The target was the glycerol uptake operon antiterminator regulatory protein from Alicyclobacillus, possibly a single domain of it: MSGQGHGAARPFEGRRVLPAVRSLKDYEELMQSDEPVVVLLETHLTALPSLVRMANRAGKHLILHADLIQGLKHDEAGTQFLCQMIRPFGIISTHASVIATAKKQGVVAIQRVFLIDSHSLRTSYRVLQQAKPDYLEVLPGVLPQLIAEIREETGLPVLAGGFVRTKEDVDRAVAAGATAVTTSVRGLWGL

The starting design was an 87-residue minibinder: SEEEAKEKAFKKYYKKIVKAAKESGSPEELAKVYVENLEENYELGKSKIEIVTDEDFDEESMVKRIKKFMPGLSDEQIKKILKALMF

Modelled complex:
Amino acid sequence: MSGQGHGAARPFEGRRVLPAVRSLKDYEELMQSDEPVVVLLETHLTALPSLVRMANRAGKHLILHADLIQGLKHDEAGTQFLCQMIRPFGIISTHASVIATAKKQGVVAIQRVFLIDSHSLRTSYRVLQQAKPDYLEVLPGVLPQLIAEIREETGLPVLAGGFVRTKEDVDRAVAAGATAVTTSVRGLWGL
Amino acid sequence: SEEEAKEKAFKKYYKKIVKAAKESGSPEELAKVYVENLEENYELGKSKIEIVTDEDFDEESMVKRIKKFMPGLSDEQIKKILKALMF
Repeated sequence: MSGQGHGAARPFEGRRVLPAVRSLKDYEELMQSDEPVVVLLETHLTALPSLVRMANRAGKHLILHADLIQGLKHDEAGTQFLCQMIRPFGIISTHASVIATAKKQGVVAIQRVFLIDSHSLRTSYRVLQQAKPDYLEVLPGVLPQLIAEIREETGLPVLAGGFVRTKEDVDRAVAAGATAVTTSVRGLWGL
Repeated sequence: SEEEAKEKAFKKYYKKIVKAAKESGSPEELAKVYVENLEENYELGKSKIEIVTDEDFDEESMVKRIKKFMPGLSDEQIKKILKALMF
């Protein structure tokens, strides 16, 4: 068997699109869906226990954006709370200390990075020297040449996020080598 | 040159889409301008892309940096761009 077994499945249970939601309505709809992975973009600290319980009952892998949890400090202690008490499948953050803590706790660590124009002579990867995430989530997620360059230069798997609005956006990001695309556009869920 | 002609055409196009996006007030239209500008400048080889986390560069720092590359937009409009790009 030359590597053809079911063990060749892609990460995130083979999904190219990871639904990302901000509202309880959309979250509840995803809990009733066939989607195996859900990204929660915004919430309050006090809602987390009930939201994670809902995901666990539905058999969903929950990814939390740590920076967007109101009432939670974006440091080691806040991340230890998430990892030990809430126990999500993964954590997205822009903070190196959050990423390092998530890695230490065995939670999937997704470093969110923002692409901006620069007059420097080379693309800078200095943020990655502080912590090595499991994935880079690159925003905006609709620049396929940059997705390919970042993946090649860092050797890290890339998630394409932000401003992904069409099926063509998804197709181009995946063709450029993104492992998956995160999007809040409901019409793209299930692609 | 062909490259110079392409750059000049894009600068004219940029002014047009910035004006339209500002008149609409739409965060999505403003974000489209940002994405198109970033992609074109990268493809023309005029700029390099910096990978930035927003914790190390707070919102005001990121607004200031983006404003340098997006003439004609206010701080408030750039904040709308940042919000739209995060989702």

The site centered on a target strand running from Q111 to S118. The binder's own strand, K48 to V52, lay alongside it and formed backbone hydrogen bonds with target F114, I116 and S118. The binder's second helix covered target L115, D117, L143 and F163 and reached toward E149, while its third and fourth helices rested on the region around target F114 and I116.

All structures and outcomes here were computed, and none was checked by experiment. Each step was compared with the baseline, meaning the best design up to that point.

The first step was M86->F, which, per the model, probably impaired recognition of the target. M86, in the binder's fourth helix, had made a backbone hydrogen bond to target R112. The phenylalanine packed against target F114, L139 and P140, but that bond disappeared, as did the contacts of binder I66 with target I116 and binder F69 with target S118. The rigid ring may have found room only by shifting the rest of the binder.

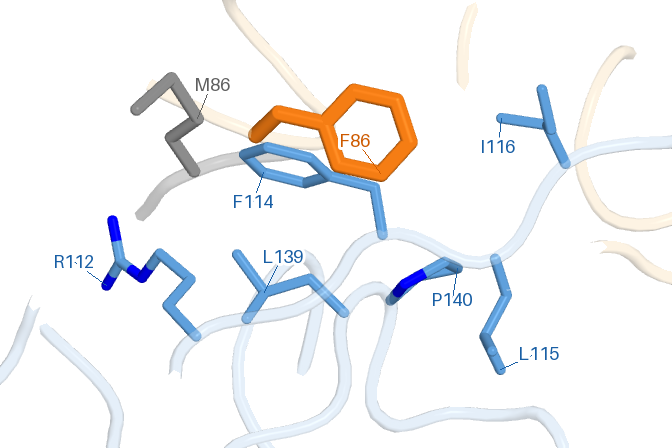
M86->F near target R112, F114, L139 and P140, with the old side chain in gray, the new one in orange and target residues in blue. These views use one predicted model apiece and draw its polar contacts as dashes; only those that persist from model to model count as bonds in the text.

Introducing F87->W at the binder's C-terminus left its predicted affinity about the same. The phenylalanine had only grazed a group of target residues including R22, L68 and S184. Tryptophan packed on target L41 and L68 and made a backbone hydrogen bond to S184, while binder I66 lost touch with target I116. Gains and losses may have canceled, and F87 stayed.

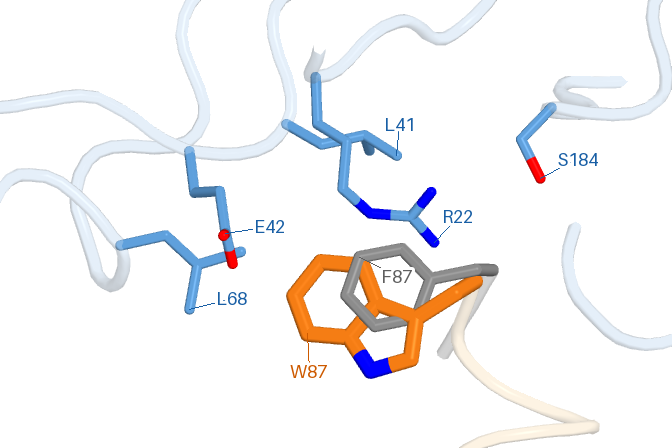
F87->W with target R22, L41, E42, L68 and S184.

With E43->R, computed target engagement was comparable to the baseline. The glutamate, in the second helix, had scarcely reached target Q145, and the arginine found no lasting partner, although binder A84 picked up a contact with target F163. Reversing a charge probably mattered little this far toward the edge of the interface, and it was not retained.

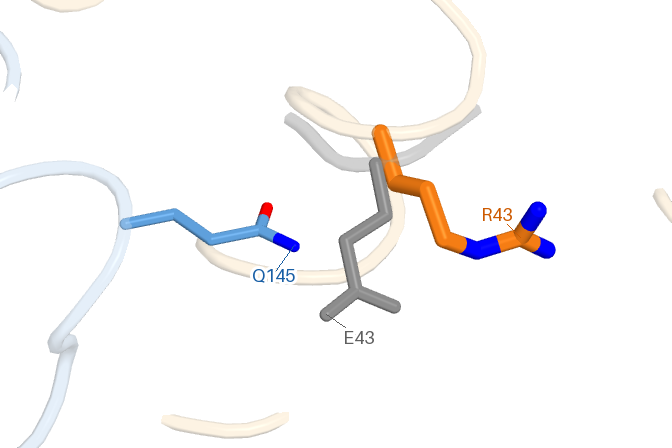
E43->R beside target Q145.

According to the model, L85->W probably left recognition intact. The leucine, in the fourth helix, already sat against target F114 and F163. Tryptophan kept both and extended to target L115, I116, L139 and P140, and binder I51 gained target V127. The hydrophobic patch seemed to have room for a large ring, yet wider contact brought no clear advantage, so the leucine remained.

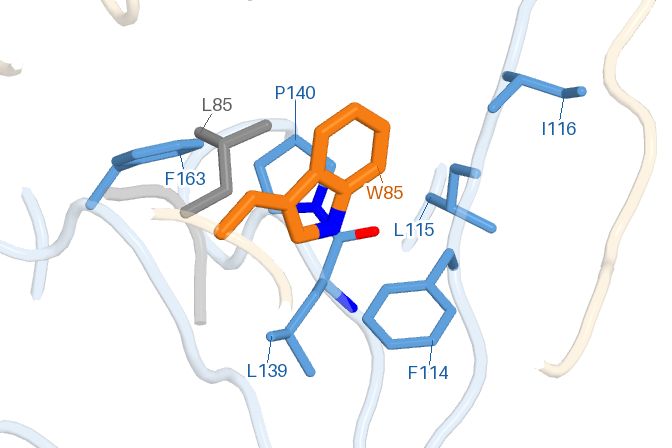
L85->W among target F114, L115, I116, L139, P140 and F163.

Putting D56->I into the loop after the binder's strand also kept the predicted affinity about level. Neither side chain held a steady contact with the target, and binder I51 merely traded target I150 for L128. A hydrophobic group presumably had little to offer where it had no target surface to cover. The baseline was unchanged.

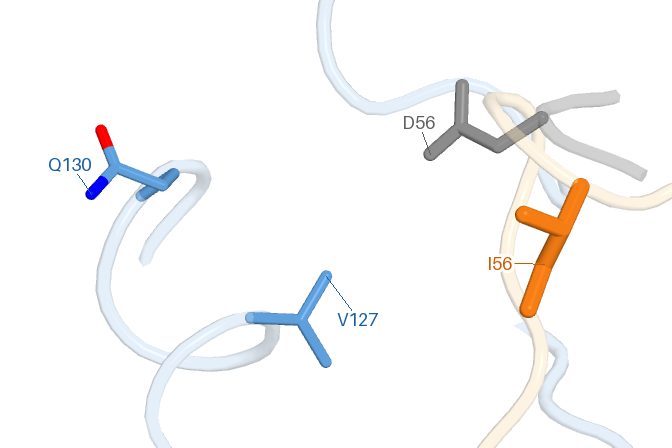
D56->I with target V127 and Q130.

F57->M, in the same loop, improved modelled engagement and became the new baseline. The phenylalanine had no steady target contact, and the methionine only brushed target I116. The gains appeared elsewhere: binder Y42 packed on target E149, binder I51 on target L128, and binder V52 on target F114. A slimmer, more flexible side chain may have let the neighboring strand settle, though the residue's own contacts did not explain the result.

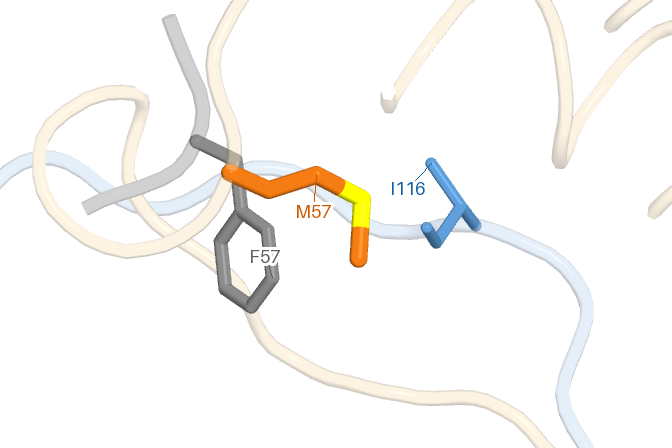
F57->M near target I116.

Per the model, L38->I probably weakened recognition, and it was discarded. From the second helix, the leucine had packed against target L115, D117 and L143, which the isoleucine barely reached. Some hydrogen bonds appeared nearby, but binder K32 lost its packing on target F163 and binder S47 its packing on target D117. Isoleucine branches closer to the backbone than leucine does, so it probably filled this space less well despite having the same size.

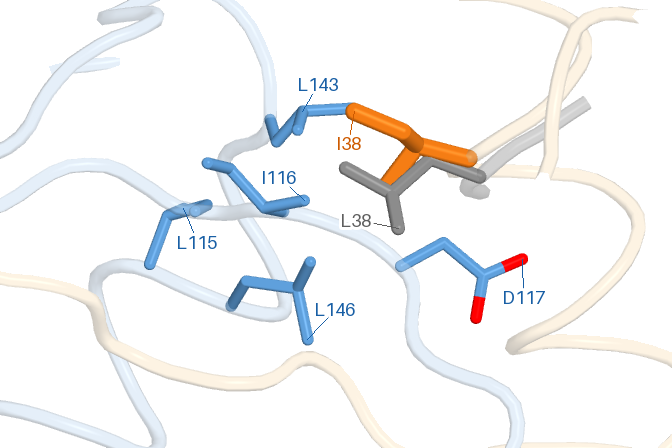
L38->I with target L115, I116, D117, L143 and L146.

Introducing Y42->R raised the predicted affinity, and the substitution was carried forward. The tyrosine, also in the second helix, had packed on target L146 and E149 and hydrogen-bonded to the latter. Arginine kept the L146 contact and formed a salt bridge with E149. It plausibly suited the spot because its aliphatic stem could lie on the leucine while its positive tip met the carboxylate. Elsewhere, hydrogen bonds formed to target Q111, D117 and T123, while binder V52 lost its packing on target F114 and some contacts with target T94 lapsed.

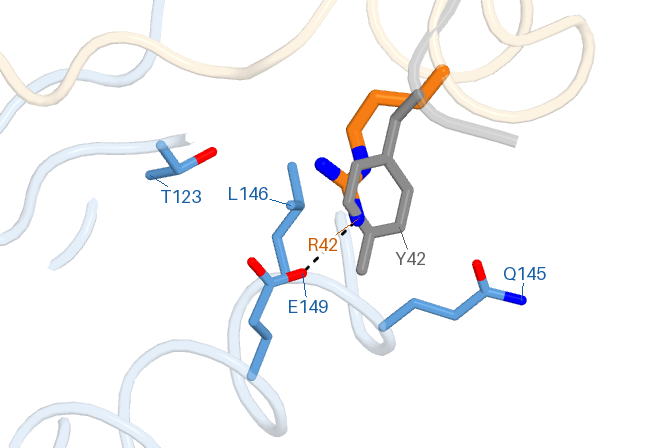
Y42->R with target T123, Q145, L146 and E149.

The next step combined T53->Q + D54->G + A84->V, which improved computed engagement and gave a new baseline. In the loop after the binder's strand, T53 had hydrogen-bonded to target T94, Q111 and R112 and packed on V113 and V127; glutamine retained only the bond to Q111. Glycine at 54 gave up the aspartate's contacts with target A96 but bonded to T94 through its backbone, perhaps helped by its conformational freedom. In the fourth helix, valine packed on target F163, which the smaller alanine had hardly touched.

Binder M57 also came to rest on target R112, and binder V52 returned to target F114, while contacts with target L115, S120 and P140 thinned. Since the substitutions arrived together, none could be credited individually.

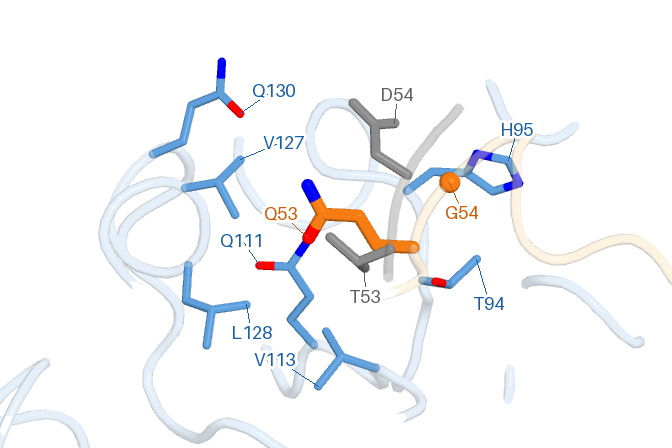
T53->Q + D54->G with target T94, H95, Q111, V113, V127, L128 and Q130.

In the model, S47->P severely impaired recognition and was dropped. The serine, in the loop leading into the binder's strand, had packed against target D117 and hydrogen-bonded to it. Proline lost both interactions and only skimmed target T123 and E149. Binder Y34 also let go of target F114 and L115, and binder E28 of target F163. Proline has neither a hydroxyl nor a backbone NH to donate, and its ring restricts the backbone, so it may have both removed an anchor and reshaped the loop.

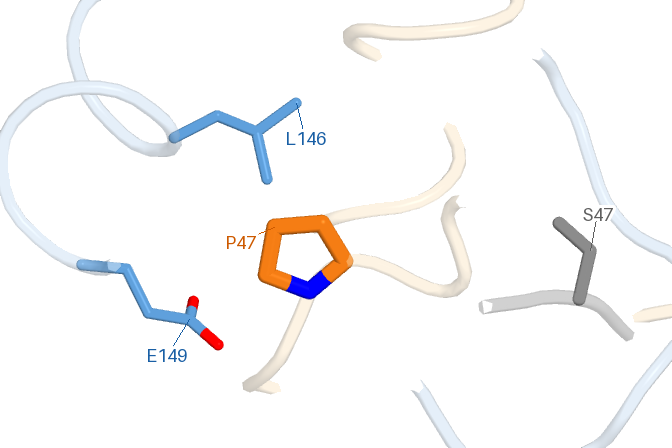
S47->P near target L146 and E149, with the old binder overlaid on the new pose.

Introducing L38->I into the current baseline lowered the predicted affinity, as it had before. Isoleucine held on to target D117 and L143 but lost the leucine's contact with I116. Binder Y34 left target F114 and L115 for the backbone of D117, and binder S47 lost its hydrogen bond to that aspartate. A new salt bridge between binder E39 and target R172 did not make up the difference. The repeated result suggested that side-chain shape mattered here, and L38 was kept.

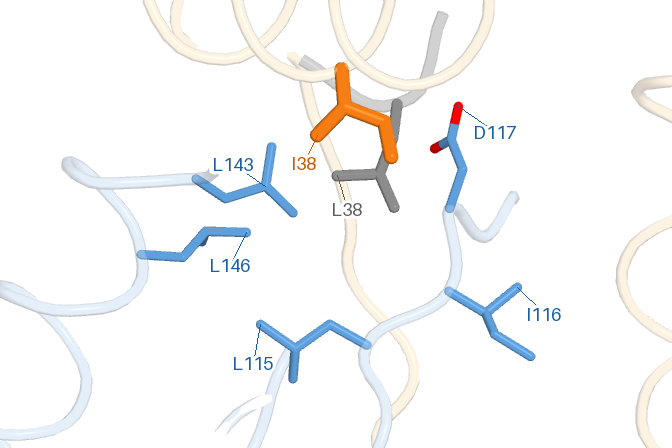
L38->I in the later baseline, with target L115, I116, D117, L143 and L146.

M62->L gave modelled engagement similar to the baseline and was not adopted. The methionine, in the third helix, had packed on target F114, whereas leucine made only light contact with F114 and I116. Preserving hydrophobic character was apparently enough, even with a looser fit.

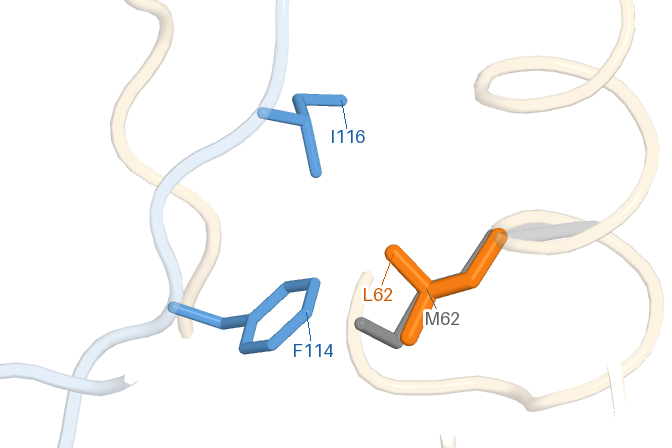
M62->L beside target F114 and I116.

Per the model, L44->V probably harmed recognition, so the leucine stayed. Neither residue, at this position late in the second helix, made steady contact with the target. Even so, binder E28 and K32 lost target F163 and binder Y34 lost target F114, while binder E3 and K6 met target L121 and S118. Direct contacts could not account for the outcome. Valine is smaller and less favorable in helices, and it may have disturbed the binder's own packing.

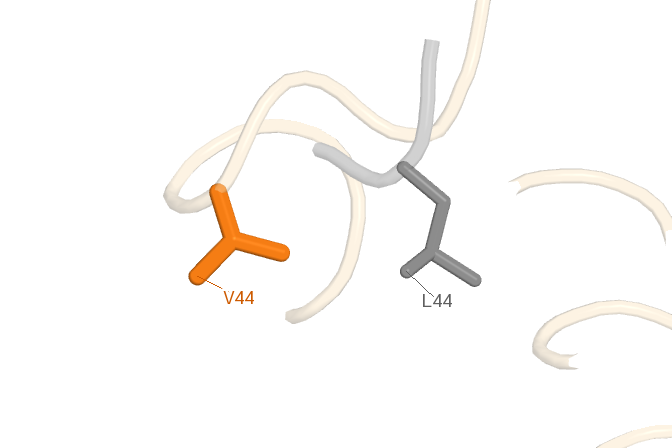
L44->V, with the old binder overlaid on the new pose and no target residue close enough to draw.

Introducing F69->S sharply lowered the predicted affinity, and it too was set aside. From the third helix, the phenylalanine had spread across target D117, S118 and H119; serine reached only D117. Binder Y34 again lost target F114 and L115, and binder L38 lost target I116. The broad ring probably helped seat the binder on this stretch, a job that a small polar side chain could not do.

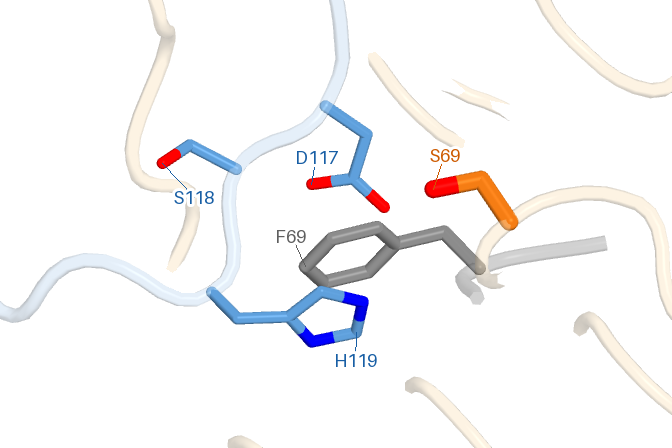
F69->S with target D117, S118 and H119.

With M62->E, computed engagement fell far below the baseline, and the substitution was rejected. The methionine had rested on target F114, but with glutamate the model could not place the binder reliably, so no new contacts could be read. Given that leucine was tolerated, the likely problem was the cost of burying a negative charge in hydrophobic surroundings.

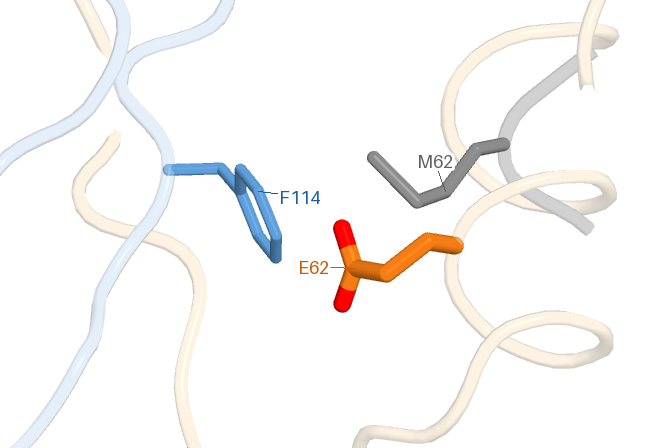
M62->E near target F114.

The best design overall carried Y42->R + T53->Q + D54->G + F57->M + A84->V. It was predicted to bind far better than the starting design, and its interface was modelled with confidence: SEEEAKEKAFKKYYKKIVKAAKESGSPEELAKVYVENLEENRELGKSKIEIVQGEDMDEESMVKRIKKFMPGLSDEQIKKILKVLMF

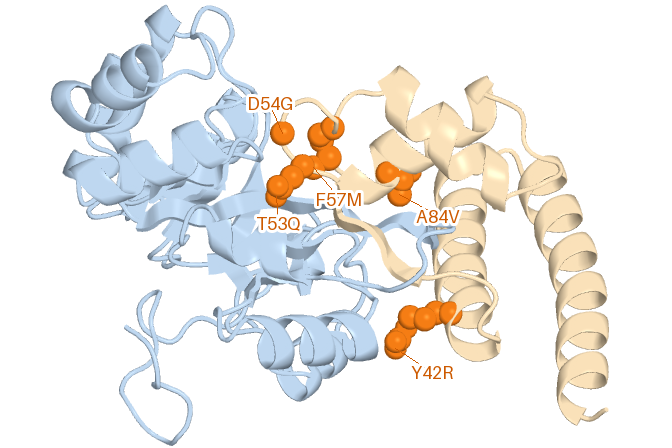
The whole final complex, with the target in pale blue, the binder in pale orange and the side chains that differ from the start as orange spheres.

Taken together, the predictions favored a binder that paired its strand, residues 48 to 52, with the target's strand and covered the hydrophobic surface around it, although the binder's strand itself was never varied. They favored leucine at binder position 38 against target I116, D117 and L143, methionine or leucine at 62 by target F114, and a broad ring at 69 over target D117 to H119. The preferred polar residues were serine at 47, bonded to target D117, and arginine at 42, paired with target E149. Flexible methionine suited position 57, while Q53, G54 and V84 were supported only as a set.

The predictions argued against isoleucine at 38, valine at 44, proline at 47, a negative charge at 62, serine at 69 and phenylalanine at 86. Tryptophan at 85 or 87 added contacts without a clear predicted gain, so a close fit that preserved the rest of the interface appeared to matter more than added bulk.